The target was alkaline phosphatase synthesis transcriptional regulatory protein SphR from Clostridium sp. C105KSO13, or possibly one domain of it.

Target sequence: MQKKITMIPAKTTPVLFFHGLVILTHHRQVLRNDMEISLSCSEFDILLYLAQQPGQVFTKTQLFQHLYQDELAVDIDNLIYCLIRSLRKKMEPDPRHPRYIHTVRGVGYKFEALSGK

Starting minibinder sequence: SEGLTPRERENFYALLAVAIARAARRRGFGPRATDAVFDFFYEVVQRNENLSEDEIERRLAREIARAEGISEREARRRVREWLEEALRALAQ

Co-folded model of the target and the binder:
């Protein structure tokens, strides 16, 4: 006899499950294990964009275009740098040694949740 | 019976981990218990395992017993309660 486990939420609710981090995309919620992390709309959107493509490097221009496709930019590099800095401060265990949002020097940023002991 | 694809099963275990951790927190359990819940389901997902409800209860109870320093019997009672609440939360 089969055990009753509901299948409906699993088939329709996109969840990104990384070591130590869960992103509930439908609810726009981020959890570091047992703690909900409060992010601004832009911070959540950039995190989600990066986390949906783990390992892919995005340039600052690509990140800006994803967030602000209808706007003209004056200083994209500084805008994205400040946004990433704020995001890391909120979600990284140590922003100086990121676990999730990595800088690729000369190129941009990527999401990668490396396995740890 | 209807099976989940590996991706659908990963989504299910992530949602289940969140729901179980929330049930544990509502009952006064802290990071030792909730970290154990997330670690357990993360490993299940990495190993691409397909567990029955009883297997989840039994195996998670061992991890909770270790994390909380309680007997496996007591841990199993707690996990059963959390799992029941979690499954109700996820059910239609």

All structures and effects on binding described here came from computation, not from experiment.

## Step 1: position 31

Changing P to A at position 31, in the binder's second helix, left the design ranked about level with the parent sequence. Neither residue kept a steady contact with the target. Elsewhere, binder A21 came to rest against target D34, but this brought no clear benefit, and the change was not kept.

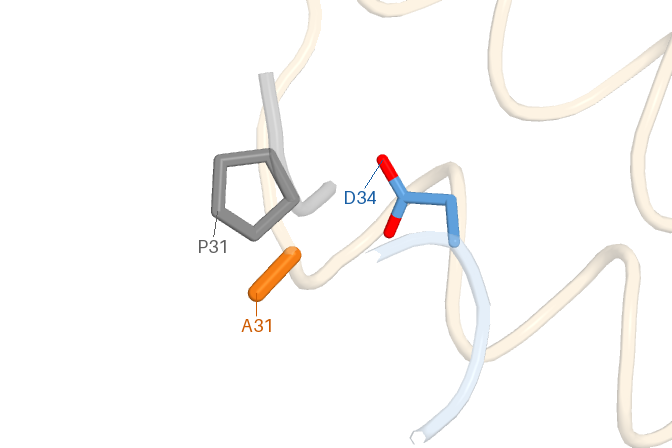
P to A at position 31 near target D34, with the old side chain in gray, the new one in orange and the target in blue. Each close-up shows one of several predicted models, with close polar atoms joined by dashes; the text counts only contacts that most of the models share.

## Step 2: position 22

With R changed to K at position 22, in the first helix, the ranking was essentially unchanged. The arginine had only grazed target Q29 and L31, and the lysine, though also positive, found no steady partner. Binder F12 also lost its contact with target I5. These contacts seemed to matter little in this pose, and the parent sequence stayed as it was.

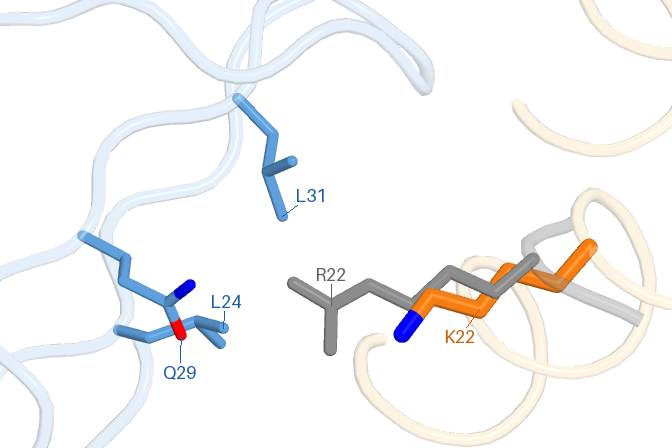
R to K at position 22, with target L24, Q29 and L31.

## Step 3: position 39

The change of D to E at position 39, in the second helix, produced a near tie with the parent sequence. The aspartate had just reached target H19, whereas the longer glutamate lay against it and formed a hydrogen bond. Binder R7 also gained a hydrogen bond to the backbone of target V15. Exposed hydrogen bonds compete with water, which may explain why they added so little. The change was set aside.

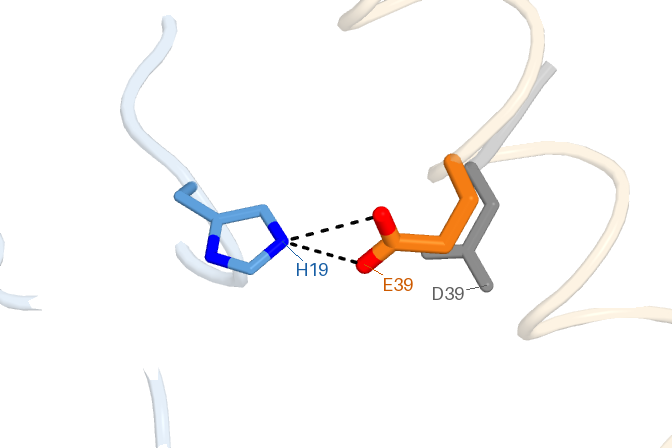
D to E at position 39, beside target H19.

## Step 4: positions 10 and 11

Two changes in the first helix, E to H at position 10 and N to R at position 11, together ranked lower. The variant could not be placed reliably on the target. In the parent sequence, E10 had brushed target F17, and N11 had made a hydrogen bond to the backbone of target A10. A long, charged arginine may have been a poor substitute for that short amide, but the effects of the two changes could not be separated. Both were dropped.

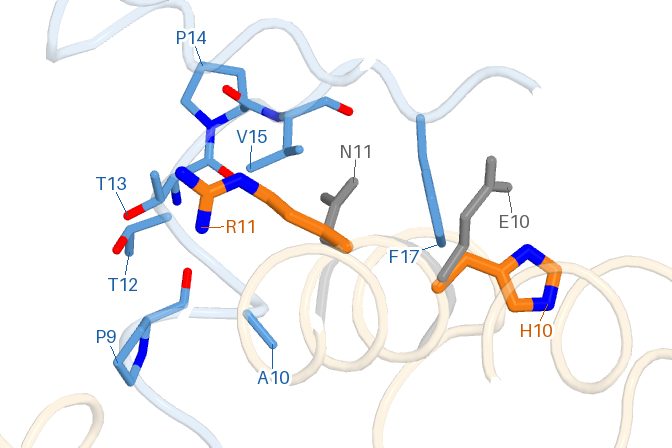
E to H at position 10 and N to R at position 11, laid onto the parent's pose, with target residues including A10, V15 and F17.

## Step 5: position 92

Replacing Q with E at position 92, the binder's last residue, made no real difference to the ranking. Neither side chain had a lasting contact with the target, so the added negative charge had no evident partner. Binder A21 again settled against target D34 without a clear gain. The parent sequence was retained.

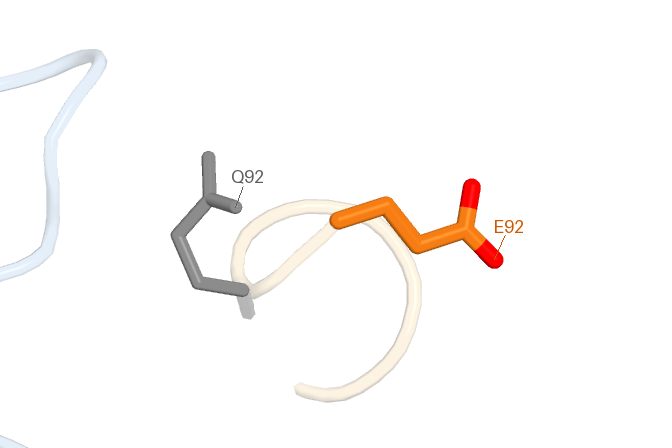
Q to E at position 92, with the old binder laid onto the new pose and no target residue close enough to be drawn.

## Step 6: position 91

The design ranked lower after a change of A to R at position 91, in the fourth helix. The alanine had no steady contact with the target, yet the arginine variant had no dependable binding pose. The contacts did not explain this loss, and the change was discarded.

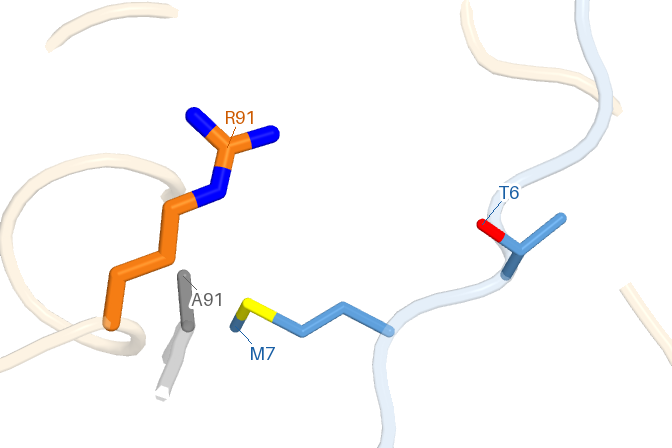
A to R at position 91, with target T6 and M7.

## Step 7: position 92

A change of Q to N at position 92 ranked much the same as the parent sequence. The shorter amide, like the glutamine, stayed free of the target. Binder F12 lost contact with target I5, and binder L15 with target V15, at no clear cost. Together with step 5, this suggested that the terminal residue tolerated different polar side chains. The change was not adopted.

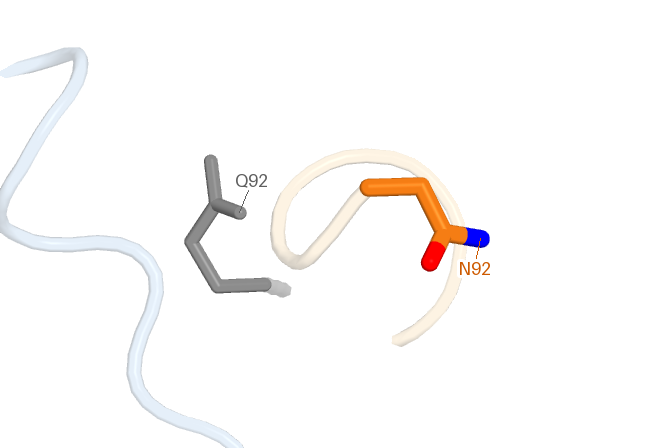
Q to N at position 92, with the old binder laid onto the new pose and no target residue within drawing range.

## Step 8: position 39

Changing D to F at position 39 put the design lower in the ranking. The aspartate's light contact with target H19 gave way to a model with no trustworthy pose. Since glutamate had been tolerated here, the position appeared to suit an acidic side chain better than a bulky, nonpolar ring. D39 stayed.

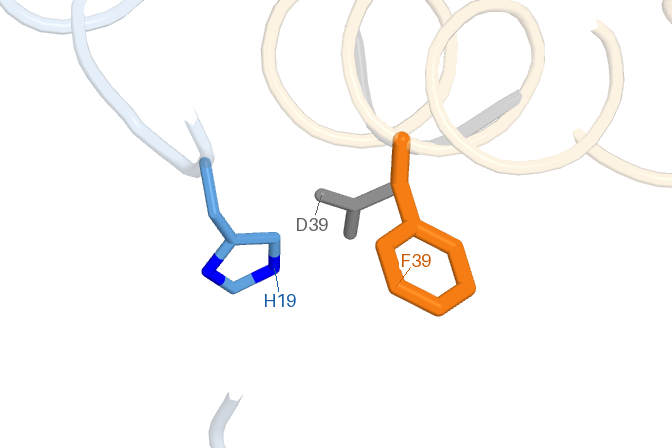
D to F at position 39, laid onto the parent's pose beside target H19.

## Step 9: positions 8 and 15

When E to K at position 8 was combined with L to A at position 15, both in the first helix, the design ranked lower. Binder E8 had lain against target K11 and binder L15 against target V15, while the variant's placement was uncertain. The new lysine could have repelled target K11, and the alanine offered less hydrophobic surface than leucine. Either or both might have been responsible, and neither was kept.

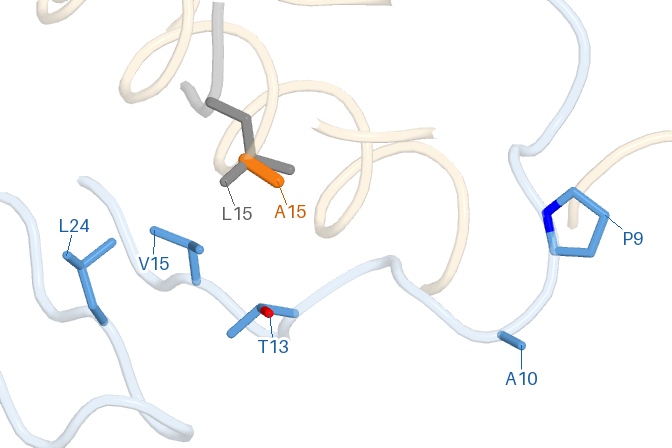
L to A at position 15, with target P9, A10, T13, V15 and L24.

## Step 10: position 42

A lower ranking followed the change of Y to T at position 42, in the second helix. The tyrosine had spread across target F17, F18 and H19, a run of ring-bearing residues well suited to an aromatic partner. With threonine, no convincing pose emerged, probably because its small side chain could not cover that surface. Y42 was retained.

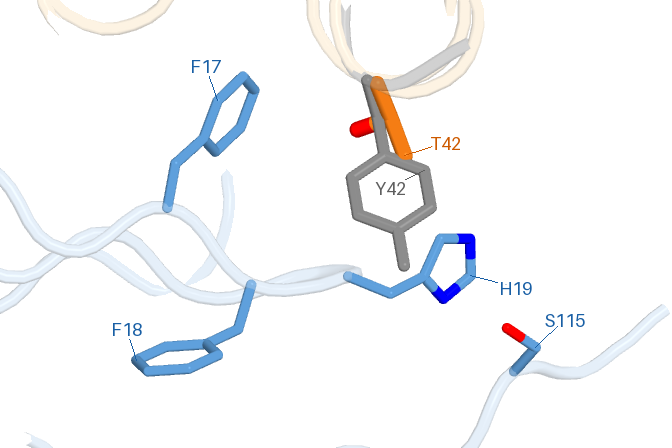
Y to T at position 42, laid onto the parent's pose, with target F17, F18, H19 and S115.

## Step 11: positions 25 and 52

The pairing of R to E at position 25, in the first helix, with S to T at position 52, in a loop, ranked below the parent sequence. Binder R25 had formed a salt bridge with target D34, whereas S52 had only skimmed target K3. The variant did not dock reliably. Turning an attractive charge pair into a repulsive one was the likelier cause, although neither change was tested alone. Both were rejected.

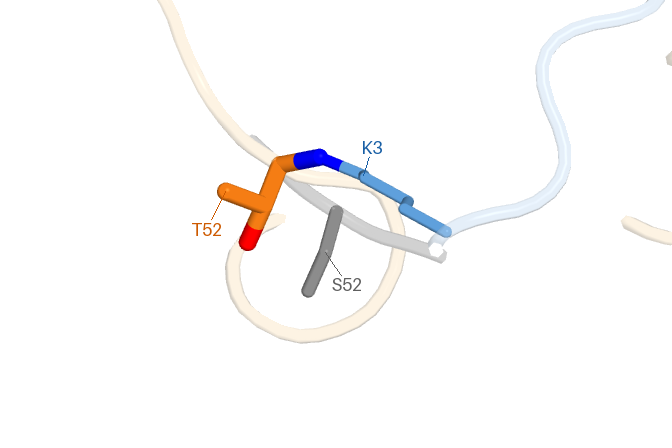
S to T at position 52, near target K3.

## Step 12: position 1

Changing S to H at position 1, the binder's first residue, left the ranking about where it was. The serine had made a glancing contact with target Q2, and the histidine held no steady one. The pose shifted, and binder F12 parted from target I5. These contacts near the start of the target chain appeared dispensable, and the parent sequence carried on unchanged.

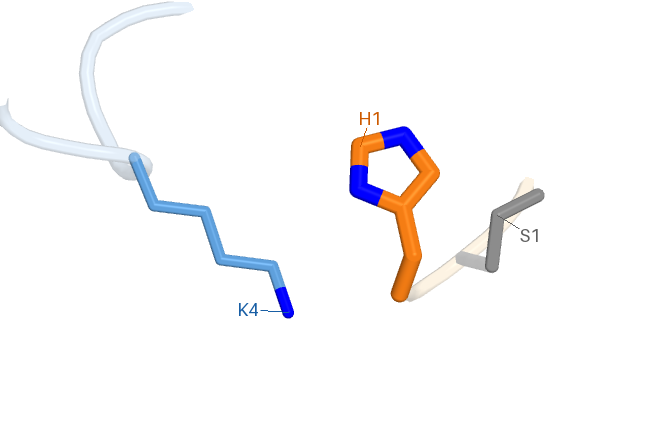
S to H at position 1, with the old binder laid onto the new pose and target K4 drawn.

## Step 13: positions 42 and 91

The variant carrying Y to N at position 42 and A to S at position 91 ranked lower. Its position on the target was unresolved. As in step 10, a small polar residue had replaced the ring covering target F17, F18 and H19, which plausibly accounted for the drop. However, position 91 had been sensitive in step 6 despite lacking steady contacts, so the serine may have contributed. Neither change went forward.

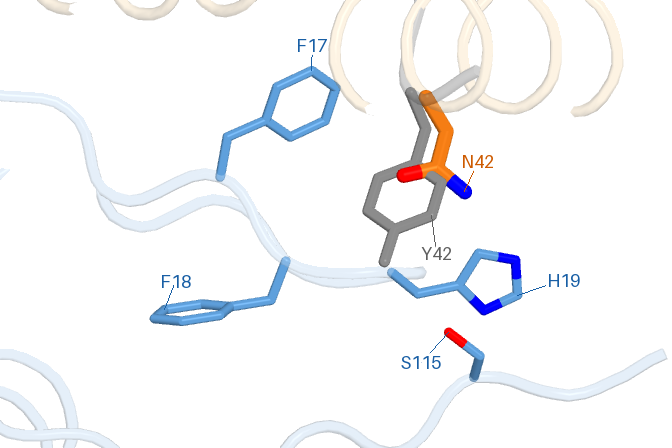
Y to N at position 42, laid onto the parent's pose, with target F17, F18, H19 and S115.

## Step 14: position 10

With E changed to Y at position 10, the design ranked higher. Where the glutamate had hardly reached target F17, the tyrosine lay against it and made a hydrogen bond to its backbone. A ring with a hydroxyl group seemed well matched to this strand residue, since it could engage both nonpolar surface and polar main chain. Histidine had been tried here only alongside another change, so it offered no clean comparison.

The pose also shifted. Binder R22 came against target D34 and formed a hydrogen bond to its backbone, binder T34 gained a hydrogen bond to target N33, and binder L15 left target V15. The Y10 variant became the parent sequence.

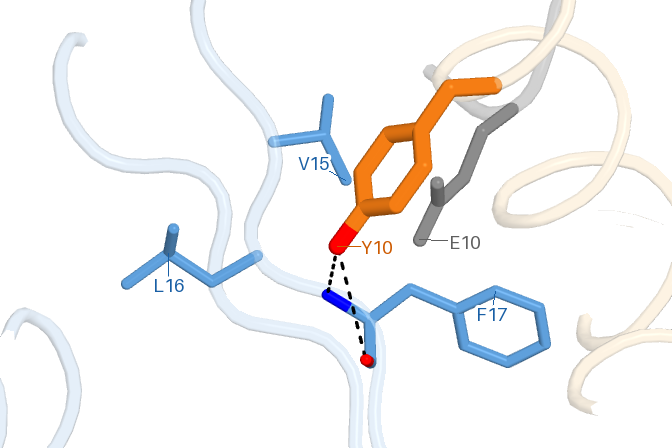
E to Y at position 10, with target V15, L16 and F17.

## Step 15: position 38

After a change of F to M at position 38, in the second helix, the design ranked far higher. In the parent sequence, the phenylalanine had contacted target F17, G20, L21, V22 and N33, while the methionine kept only G20 and N33. Elsewhere, binder F12 met target A10, binder A21 met target D34, and binder D39 formed a salt bridge with target R99.

The gain therefore did not come from wider contact at position 38. One possible reading was that the slimmer, flexible methionine let the helices sit better against the target than the rigid ring had. M38 joined Y10 in the parent sequence.

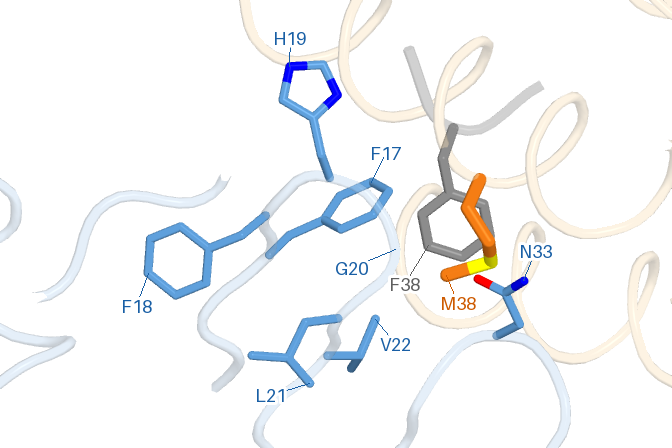
F to M at position 38, with target residues including F17, G20, V22 and N33.

## Step 16: positions 35 and 53

Changing D to S at position 35, in the second helix, and E to D at position 53, in the third, gave a design that ranked lower. The serine preserved the hydrogen bond to target N33 but lost the aspartate's salt bridge with target R99. The shorter acid at position 53 no longer reached target K3. Binder F12 also lost target A10 and binder D39 its hydrogen bond to target H19, although binder L15 gained contact with target L24.

Both changes removed a contact between an acidic binder residue and a basic target residue, so either could have mattered. The parent sequence kept D35 and E53.

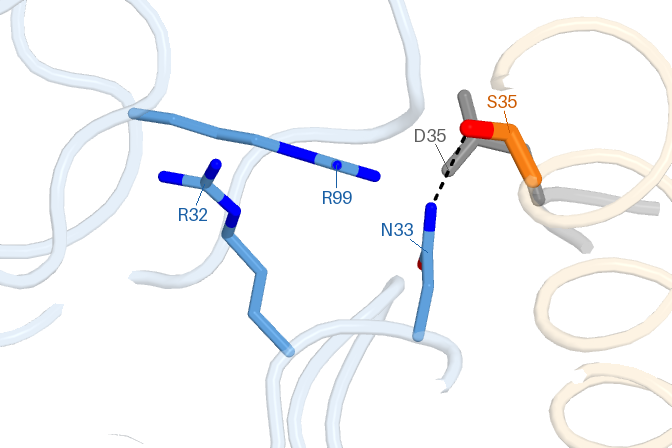
D to S at position 35, with target R32, N33 and R99.

## Step 17: positions 17 and 45

Together, A to G at position 17, in the first helix, and V to T at position 45, in the second, ranked higher than the parent sequence. The alanine had been in faint contact with target F17, and the glycine had no steady contact. The threonine, similar in shape to valine but more polar, still rested against target F17.

Binder N11 gained contact with target P14, binder A14 with target V15, and binder L15 with target T13. In exchange, N11 lost a hydrogen bond to the backbone of target T13, binder V18 left target V22, and binder R25 no longer lay as closely along target D34. A resettling of the first helix may have helped, but neither change could be credited alone. Both were kept.

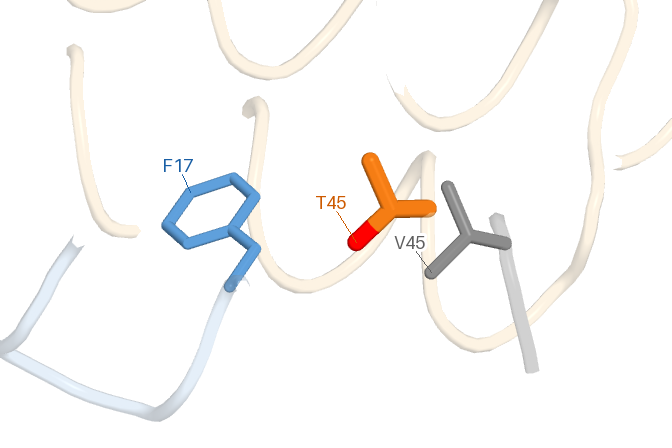
V to T at position 45, beside target F17.

## The final design and what the target favored

The best design was the one from step 17. It carried E to Y at position 10, A to G at position 17, F to M at position 38 and V to T at position 45. It ranked far higher than the starting design, and its interface was predicted with confidence.

Final sequence: SEGLTPRERYNFYALLGVAIARAARRRGFGPRATDAVMDFFYEVTQRNENLSEDEIERRLAREIARAEGISEREARRRVREWLEEALRALAQ

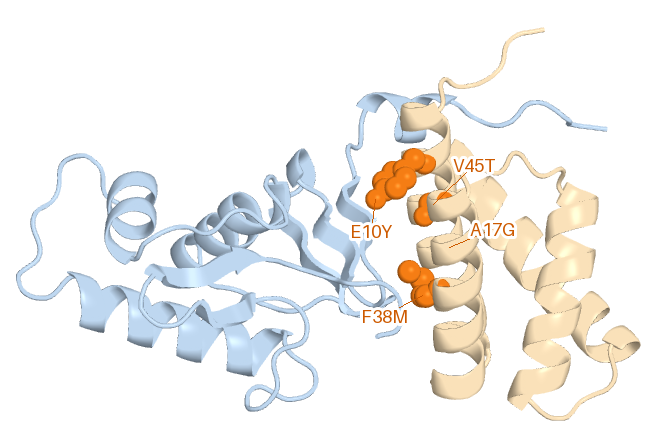
The whole final complex, with the target in pale blue, the binder in pale orange and the side chains that differ from the start as orange spheres.

The predictions favored a binder whose first two helices surrounded target F17, which met binder Y10, A14, M38, Y42 and T45 in the final model. Tyrosine suited position 10, where it also bonded to the target backbone, and position 42, where it extended over target F18 and H19. Flexible methionine was strongly preferred to phenylalanine at position 38, while glycine at 17 and threonine at 45 were favored as a pair.

Along the first helix, binder N11 made hydrogen bonds to the backbone of target A10 and V15. Hydrophobic binder residues supplied further contact, with L4 and F12 near target A10, L15 on target P9, T13 and V15, and V18 on target L31. Around this core, the models supported basic binder R22 and R25 facing target D34, and acidic binder D35, D39 and E8 facing target N33, H19 and K11, respectively.

The predictions argued against a small polar residue at binder position 42, phenylalanine at 39 and arginine at 91. Less certainly, because these changes came in pairs, they discouraged reversing the charge at 8 or 25, placing arginine at 11, shrinking L15, and weakening the acidic contacts at 35 and 53.